# Reading an antibody interface, one mutant at a time

The target is the ubiquitin-like domain of DNA damage-inducible protein 1 from Neurospora crassa.

Target sequence: MQITIAIQDTTGDDQDFLSLQVFPDMTLETLRNSIQAETSHHPSTQHLYHNGNLITDNSKTLTQLNVTDGDMLALHVRETQR

Starting antibody Fv, numbered sequentially along each chain: VH: QVQLVQSGAEVKKPGASVKVSCKASGYTFTDFYMHWVRQAPGQGLEYMGWINPESGDTNYAQKFQGRVTMTRDTSISTVYMEVRRLRSDDTAVYYCATLIPNETVWGQGTLVTVSS VL: DIVMTQSPSSLSASVGDRVTITCRASQNIRNRLHWYQHEPGKAPKLLIYAASYLMGGVTSRFSGSGSGTDFTLTISTLQPEDFATYYCLQSYSRPRTFGGGTKVDIK

This is the structural model for those sequences.
């Protein structure tokens, strides 16, 4: 399935869009690694949101997180100690 | 579900001020900007600006700079938008919106009528 | 501010027609172009984001294309519920700006 990552800066403006081919049984951890490979952003700086809600459990699959084909996730890149 | 609920319609005289509220629910309020858009009768959508609810920082379209103030109260997940020195051409429906990827939501709109 | 020039400003069409609406940016905005549908008395509805990505729950009759300065919204087979005003919005540079709108009326 295909999803889009909307990469937003500290002002909330969309800076870039990353389209990814992913599998429904892929874990959030694997997704973070894919984002790192494409953007160089370390997983610990990746604040990912699905429908405005932060997703954090790296062991859950995209299906368990209710991510479906064509979905867009927000990515805020921040230091983890916010 | 993401939801934005705005305050009710207002009638104002020229030179007055109006303050519209927008209460948010269903998402992480501090982590997404709140946007304001208006539409005058018979006209297109006009972007007004944004507020960052976390910091209180704002950015206004040039047309509104100096007349518009956006504020927030994070304890009640509410944004306020104030227009000062109202003119008859400020008559419009005012919308708040979250432009959240995958979950863009608009408030129901607030009609502000400016008439002498 | 980035100026968004939308055309046509209005059009008349019949159910079943293919409708094409264009938006041109005053500078390169890459793919930071979004399409909204607006019916009088309702809040605007986001149809297409990032030029070509269809929002969930939006009918596949809508499609978007383009990048840089020239963008197109297409309605493949116009339906009665599609008679509305359509707006493009750029999010590349502050402030965000709307196009002037395209009113799609029944012929």
């Amino acid at each position: 399935m295909q999803i889009t990552i909307a990469i937003q800066d500290t002002t909330g403006d969309d800076q870039d869009f990353l389209s990814l081919q992913v599998f429904p049984d892929m874990t959030l951890e694997t997704l973070r690694n894919s984002i790192q490979a494409e953007t160089s952003h370390h997983p610990s700086t990746q604040h990912l949101y699905h429908n405005g809600n932060l997703i954090t459990d790296n062991s859950k699959t995209l299906t368990q997180l209710n991510v479906t084909d064509g979905d867009m996730l927000a990515l805020h890149v921040r230091e983890t100690q916010r | 579900q993401v939801q934005l609920v705005q305050s009710g319609a207002e009638v104002k005289k020229p030179g007055a001020s109006v303050k519209v509220s927008c209460k948010a629910s269903g998402y992480t309020f501090t982590d997404f900007y709140m946007h304001w858009v208006r539409q005058a009768p018979g006209q297109g959508l006009e972007y007004m600006g944004w507020i960052n609810p976390e910091s209180g920082d704002t950015n206004y379209a040039q047309k509104f700079q100096g007349r518009v103030t956006m504020t927030r109260d994070t304890s009640i997940s509410t944004v306020y938008m104030e227009v000062r020195r109202l003119r008859s051409d400020d008559t419009a429906v005012y919308y708040c919106a979250t432009l959240i990827p995958n979950e863009t939501v608009w408030g129901q709109g607030t009609l502000v009528t400016v008439s002498s | 501010d980035i100026v968004m020039t939308q055309s046509p400003s209005s059009l008349s069409a019949s159910v079943g027609d293919r409708v094409t609406i264009t938006c041109r940016a005053s500078q390169n905005i890459r793919n930071r172009l979004h399409w909204y549908q607006h019916e009088p008395g309702k809040a605007p509805k986001l149809l297409i984001y990032a030029a070509s990505y269809l929002m969930g729950g939006v009918t596949s009759r809508f499609s978007g294309s383009g990048s840089g300065t020239d963008f197109t919204l297409t309605i493949s087979t116009l339906q009665p519920e599609d008679f509305a005003t359509y707006y493009c919005l750029q999010s590349y540079s502050r402030p965000r700006t709307f196009g002037g709108g395209t009113k799609v009326d029944i012929k």

Every structure and binding outcome here is computed, not measured.

## 1. Heavy 32 and light 49

Q: Heavy Phe32, in CDR-H1, rests against target Tyr49, Gly52, Ala74 and His76. Light framework Tyr49 touches target Thr4 and Met72. Would changing heavy phenylalanine 32 to glutamate and light tyrosine 49 to tryptophan be a step backward?

A: Yes, predicted binding worsens greatly, and no reliable pose emerges. A charge may suit this largely uncharged patch poorly, or tryptophan may be too bulky. The starting design stays.

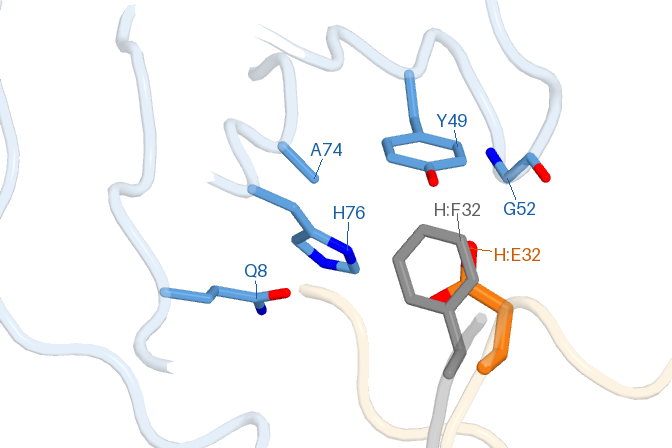
Heavy phenylalanine 32 to glutamate, laid onto the earlier pose near target Tyr49 and His76, with the old side chain gray, the new orange and target residues blue. Throughout, dashed lines are the polar contacts of just the one model drawn; a bond that most other predictions lack is treated as absent in the text.

## 2. Heavy 32 and 33

Q: Neighbouring heavy Tyr33 hydrogen-bonds to the backbone of target Thr10 and Thr11 and leans on Thr11 and Gly12. Would you expect heavy phenylalanine 32 to tyrosine, with tyrosine 33 to glycine, to destabilise the complex?

A: Yes, strong destabilisation is predicted, with no dependable pose. Glycine removes the ring that met the target loop, though the added hydroxyl at 32 may also matter.

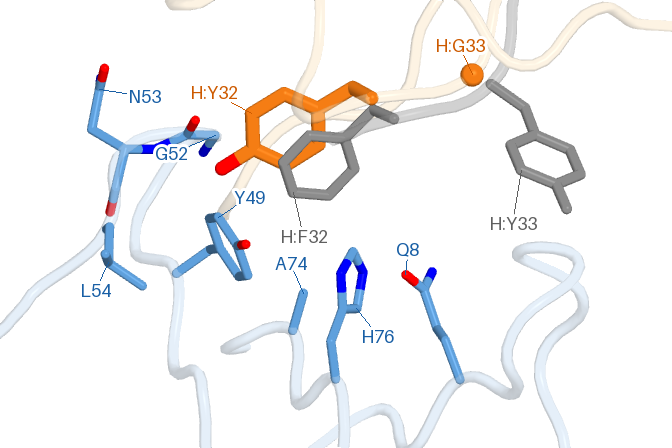
Heavy phenylalanine 32 to tyrosine and tyrosine 33 to glycine, laid onto the earlier pose near target Tyr49, Gly52 and His76.

## 3. Heavy 26 and light 94

Q: Heavy Gly26 hydrogen-bonds through its backbone to target Asn53. Light Arg94, in CDR-L3, touches target Thr11 and forms a salt bridge with Asp13. Is changing heavy glycine 26 to phenylalanine and light arginine 94 to isoleucine worth it?

A: Not for binding; little change is expected, so neither is kept. The backbone bond survives, needing no particular side chain. Light Ile94 only grazes target Asp13, but light Arg32 gains contact with target Asp14, perhaps compensating.

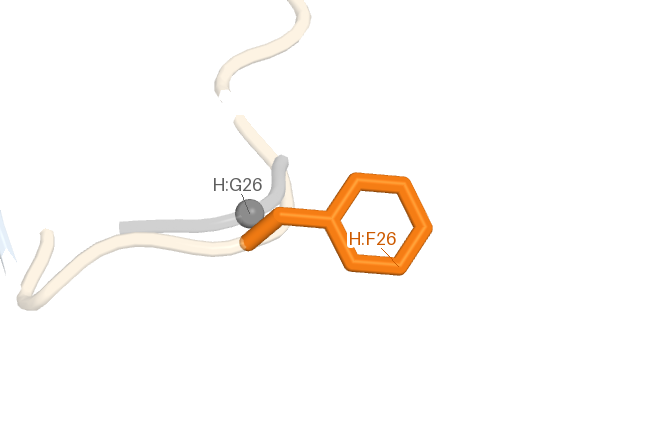
Heavy glycine 26 to phenylalanine, with no target residue near enough to draw.

## 4. Heavy 33 and 102

Q: Heavy Tyr33 meets the target's Thr11 loop, while heavy Asn102, in CDR-H3, hydrogen-bonds to target Asn51, Asp71 and the Met72 backbone. Does the mutant changing heavy tyrosine 33 to aspartate and asparagine 102 to tryptophan lose affinity?

A: Yes, much predicted affinity is lost, and the pose is uncertain. Aspartate may be repelled by that acidic loop, and tryptophan probably cannot reproduce asparagine's bonds.

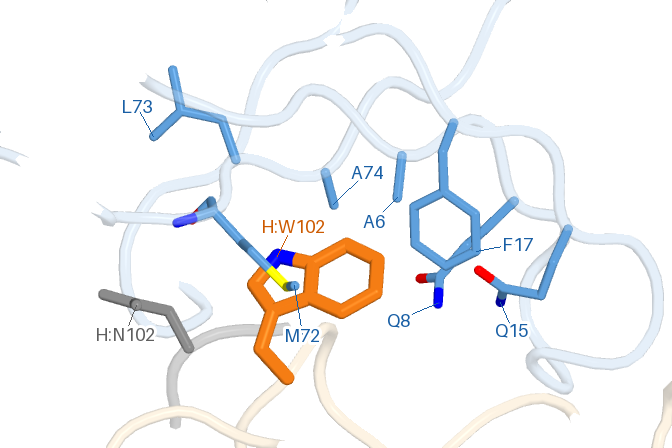
Heavy asparagine 102 to tryptophan, near target Phe17, Met72 and Ala74.

## 5. Heavy 32 and 33

Q: Heavy Phe32 lies against target Tyr49, and heavy Tyr33 against target Gly12. Can you say whether heavy phenylalanine 32 to leucine, with tyrosine 33 to arginine, hurts or helps?

A: It hurts predicted binding badly, leaving no trustworthy pose. Leucine stays hydrophobic and arginine could complement nearby acids, so the flat shape of one or both rings may be what counts.

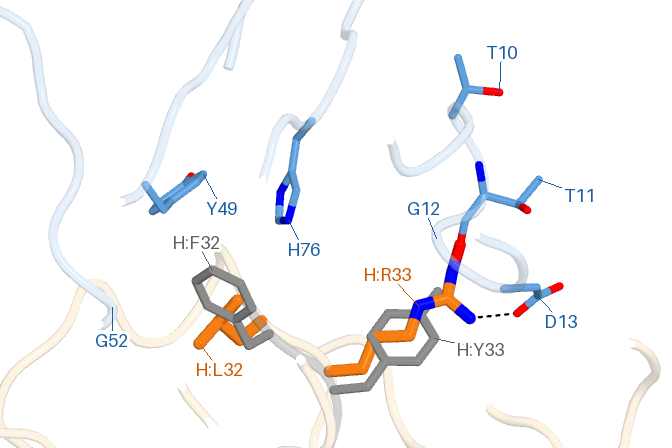
Heavy phenylalanine 32 to leucine and tyrosine 33 to arginine, near target Thr11, Asp13 and Tyr49.

## 6. Heavy 103 and light 32

Q: Heavy Glu103 touches target Asn51. Light Arg32, in CDR-L1, bonds to the backbone of target Asp14 and Gln15 and pairs with Asp16. Does changing heavy glutamate 103 to leucine and light arginine 32 to lysine help or hurt?

A: It helps predicted binding, making this the best design so far. Lysine keeps the Gln15 and Asp16 bonds, while leucine makes no lasting contact. The contacts do not explain the gain.

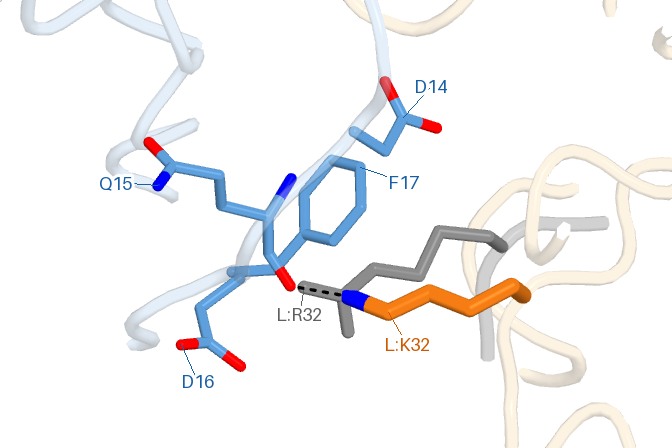
Light arginine 32 to lysine, near target Asp14, Gln15 and Asp16.

## 7. Heavy 55 and 100

Q: Neither heavy Ser55, in CDR-H2, nor heavy Ile100, in CDR-H3, now touches the target consistently. Would serine 55 to aspartate and isoleucine 100 to tyrosine be a step backward?

A: No, a large step forward is predicted, and both are kept. Heavy Tyr100 settles against target Ala6, Met72, Leu73 and Ala74 and hydrogen-bonds to the backbone of Asn51 and Gly52. Heavy Asp55 stays out of contact, so the likelier cause is tyrosine, which offers hydrophobic strands a ring and the adjoining turn a hydroxyl. Neither replacement is tested alone.

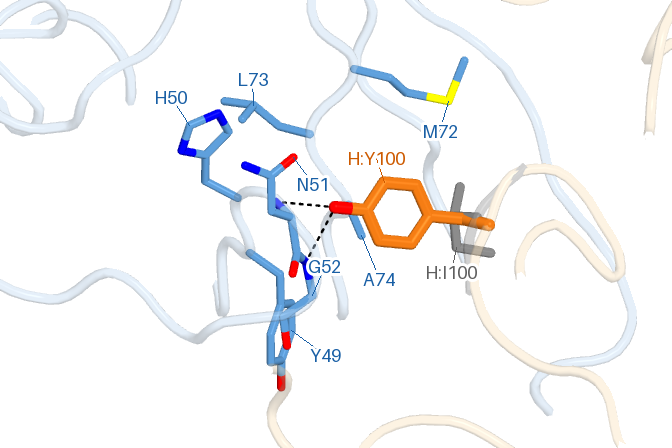
Heavy isoleucine 100 to tyrosine, near target Asn51, Gly52, Met72 and Ala74.

## 8. Heavy 27 and 32

Q: Heavy Tyr27 touches target Gly52, as does heavy Phe32, which also reaches Tyr49, Ala74 and His76. Would you expect heavy tyrosine 27 to leucine and phenylalanine 32 to tyrosine to destabilise the complex?

A: Yes, the modelled complex is far less stable. Heavy Leu27 still touches Gly52, but heavy Tyr32 loses Ala74 and His76, and heavy Tyr100 loses its bonds to the target backbone. The extra hydroxyl may disturb a close fit.

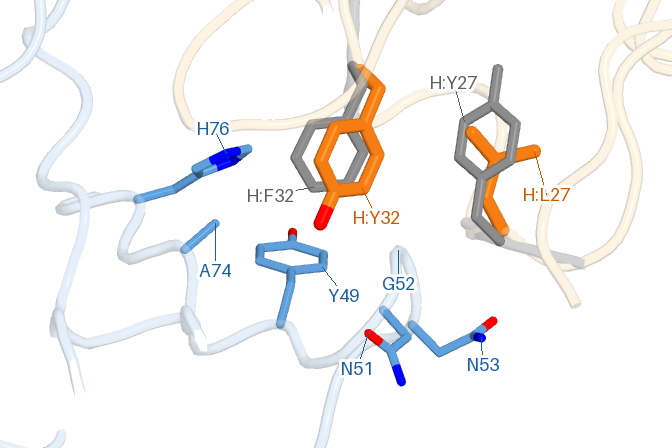
Heavy tyrosine 27 to leucine and phenylalanine 32 to tyrosine, near target Tyr49, Gly52 and His76.

## 9. Heavy 101 and light 30

Q: Heavy Pro101 sits against target Phe17 and Met72, and light Arg30 brushes target Asp14. Is changing heavy proline 101 to glutamine and light arginine 30 to tyrosine worth it?

A: Probably not; binding is predicted to fall. Heavy Gln101 hydrogen-bonds to target Gln8 and Gln15 instead, and light Tyr30 finds no regular partner. Those polar bonds may not repay the loss of proline's rigidity and hydrophobic contact.

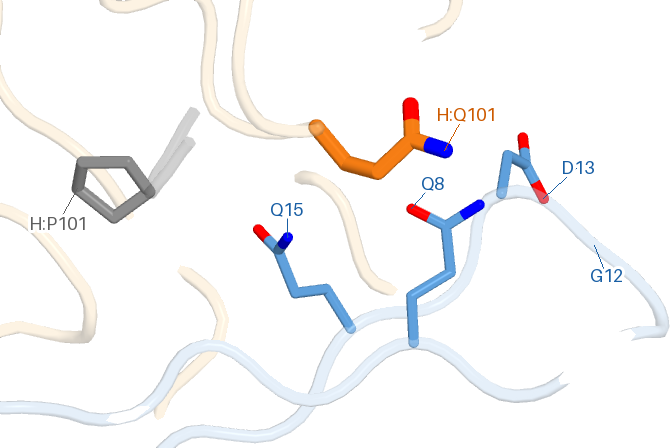
Heavy proline 101 to glutamine, with the old binder laid onto the new pose, near target Gln8, Asp13 and Gln15.

## 10. Heavy 27 and light 50

Q: Heavy Tyr27 touches target Gly52, and light Ala50, in CDR-L2, meets target Phe17. Does the mutant changing heavy tyrosine 27 to asparagine and light alanine 50 to phenylalanine lose affinity?

A: Yes, predicted affinity drops sharply, without a credible pose. A ring may not fit where a methyl already reaches Phe17, and heavy Tyr27 may be needed to support its loop.

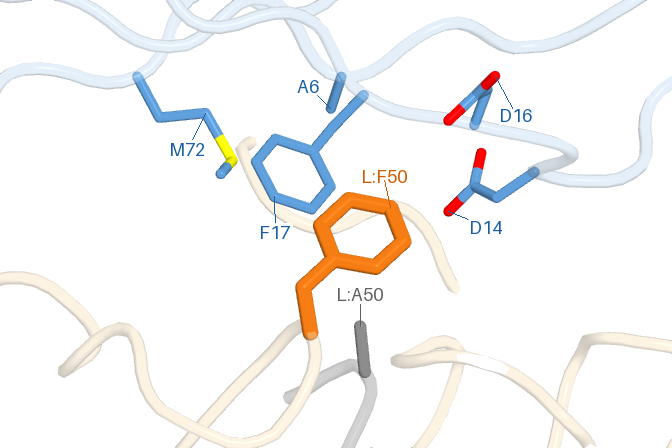
Light alanine 50 to phenylalanine, near target Phe17 and Met72.

## 11. Heavy 32 and 100

Q: Heavy Phe32 and Tyr100 both contact target Gly52 and Ala74. Can you say whether heavy phenylalanine 32 to proline, with tyrosine 100 to asparagine, hurts or helps?

A: It hurts predicted binding severely. Heavy Pro32 loses steady contact, and heavy Asn100 merely skims target Gln15. Both seem too small to cover the surface the rings occupied.

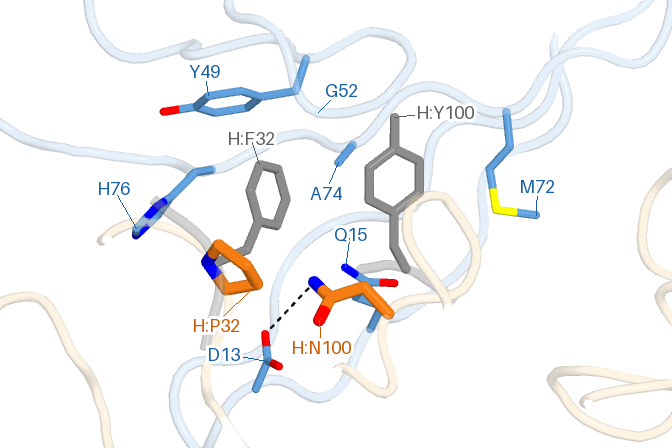
Heavy phenylalanine 32 to proline and tyrosine 100 to asparagine, near target Gln15, Gly52 and Ala74.

## 12. Light 30 and 32

Q: Light Arg30 brushes target Asp14, while light Lys32 pairs with target Asp14 and Asp16 and bonds to the Gln15 backbone. Does changing light arginine 30 to tyrosine and lysine 32 to arginine help or hurt?

A: It helps in the prediction, and this becomes the best design so far. Light Arg32 keeps lysine's partners and adds target Asp9, light Arg96 gains a salt bridge to target Asp13, and light Tyr30 has no stable contact. Arginine's broad charged tip may suit this acidic cluster in the current pose, although an earlier mutant improves with lysine here.

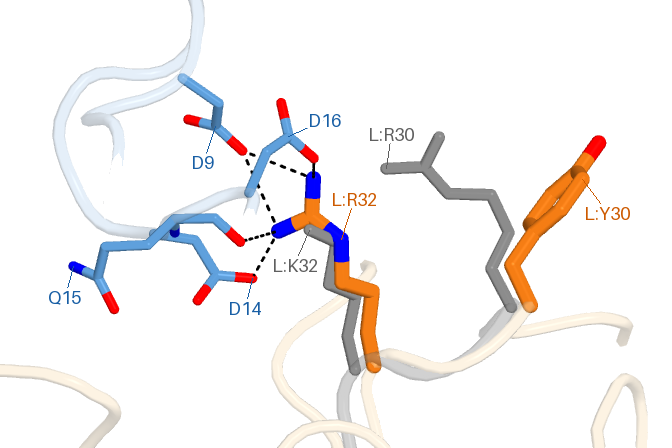
Light arginine 30 to tyrosine and lysine 32 to arginine, near target Asp9, Asp14 and Asp16.

## 13. Heavy 27 and 31

Q: Heavy Tyr27 touches target Gly52, and heavy Asp31 hydrogen-bonds to target Tyr49 and His76. Would heavy tyrosine 27 to threonine and aspartate 31 to arginine be a step backward?

A: Yes, a large one for predicted binding. Heavy Thr27 bonds to the Gly52 backbone. Heavy Arg31 keeps Tyr49 but approaches the like charge of target Arg78. Repulsion may contribute, as may losing the ring at 27.

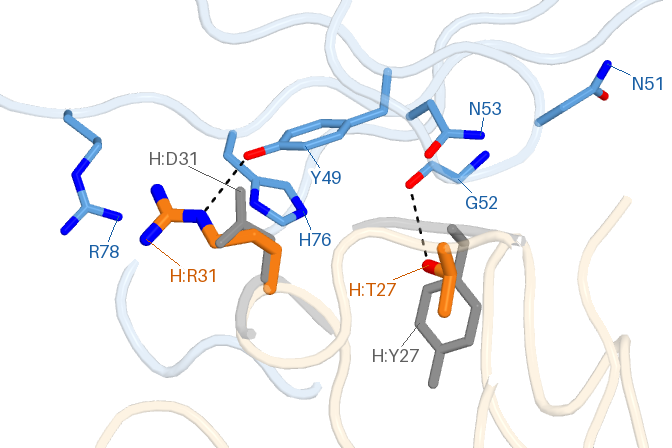
Heavy tyrosine 27 to threonine and aspartate 31 to arginine, near target Tyr49, Gly52 and Arg78.

## 14. Light 49 and 92

Q: Light Tyr49 now lies against target Phe17 and Met72, and light Tyr92 grazes target Asp14. Would you expect light tyrosine 49 to histidine and tyrosine 92 to asparagine to destabilise the complex?

A: Yes, destabilisation is predicted. Both keep their partners, but light Arg32 loses its bonds to target Asp9 and Gln15. The smaller side chains may support the interface less well.

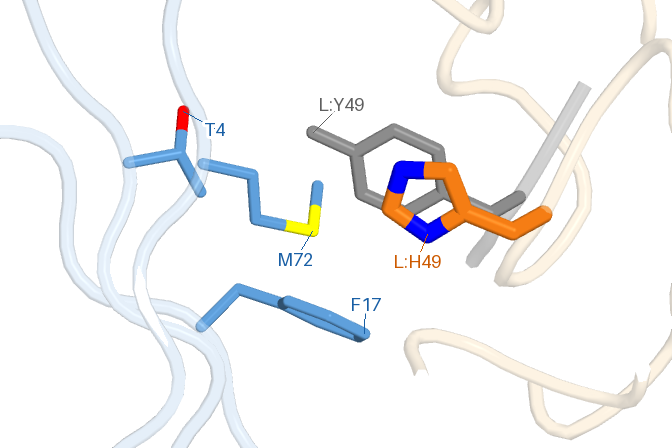
Light tyrosine 49 to histidine, near target Thr4, Phe17 and Met72.

## 15. Heavy 27 and 32

Q: Heavy Tyr27 still touches target Gly52, and heavy Phe32 still spans target Tyr49, Gly52, Ala74 and His76. With the light chain now altered, is heavy tyrosine 27 to leucine plus phenylalanine 32 to tyrosine worth it?

A: Probably not; a steep fall in binding is predicted. The pose shifts, heavy Leu27 loses contact, and heavy Tyr32 bonds to the Gly52 backbone but again loses Ala74 and His76. Heavy Gly26 and Thr28 also lose backbone bonds, suggesting that CDR-H1 is displaced.

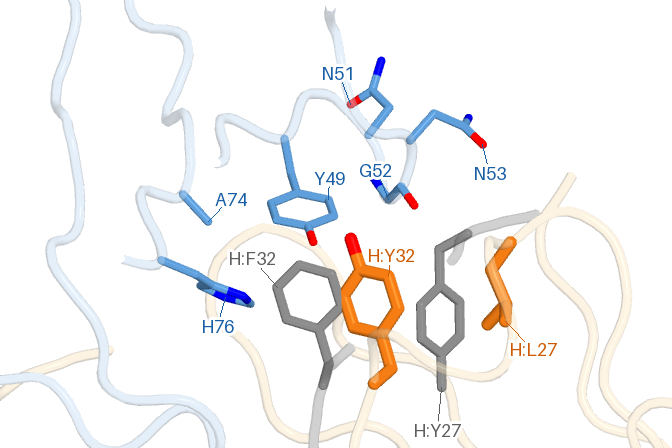
Heavy tyrosine 27 to leucine and phenylalanine 32 to tyrosine, near target Gly52, Ala74 and His76.

## What this target wants

Mutant 12 is the best overall, with a confidently modelled interface and far better predicted binding than the start. It carries heavy serine 55 to aspartate, isoleucine 100 to tyrosine and glutamate 103 to leucine, plus light arginine 30 to tyrosine.

Final sequence: VH: QVQLVQSGAEVKKPGASVKVSCKASGYTFTDFYMHWVRQAPGQGLEYMGWINPEDGDTNYAQKFQGRVTMTRDTSISTVYMEVRRLRSDDTAVYYCATLYPNLTVWGQGTLVTVSS VL: DIVMTQSPSSLSASVGDRVTITCRASQNIYNRLHWYQHEPGKAPKLLIYAASYLMGGVTSRFSGSGSGTDFTLTISTLQPEDFATYYCLQSYSRPRTFGGGTKVDIK

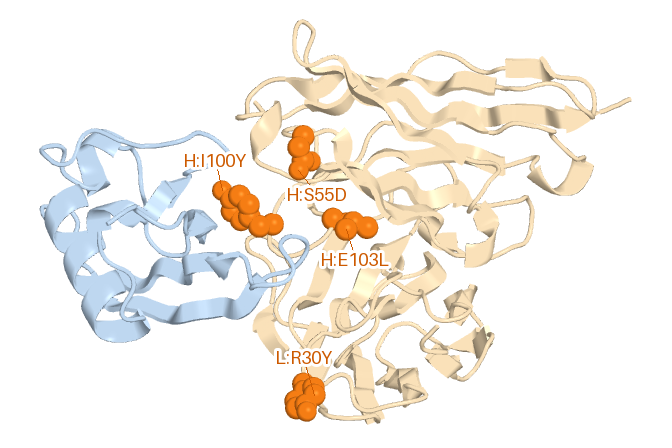
The final complex, with the target pale blue, the binder pale orange and side chains that differ from the start as orange spheres.

The predictions favor aromatic rings around target Gly52 and Ala74: phenylalanine at heavy 32 and tyrosine at heavy 100, with heavy Tyr27 and Tyr33 retained. They favor hydrophobic contact with target Phe17 from heavy Pro101, light Tyr49 and a small light Ala50. The target's acidic stretch from Asp9 to Asp16 appears to want positive side chains, supplied by light Arg32, Arg94 and Arg96, though Arg94 seems dispensable in the starting design. Near target Arg78, acidic heavy Asp31 and Glu54 fit well.

The predictions argue against replacing heavy Phe32, even with tyrosine, removing the other heavy-chain rings, adding bulk at light 50 or putting positive charge at heavy 31. Because every mutant pairs two replacements, each single-position preference remains an inference.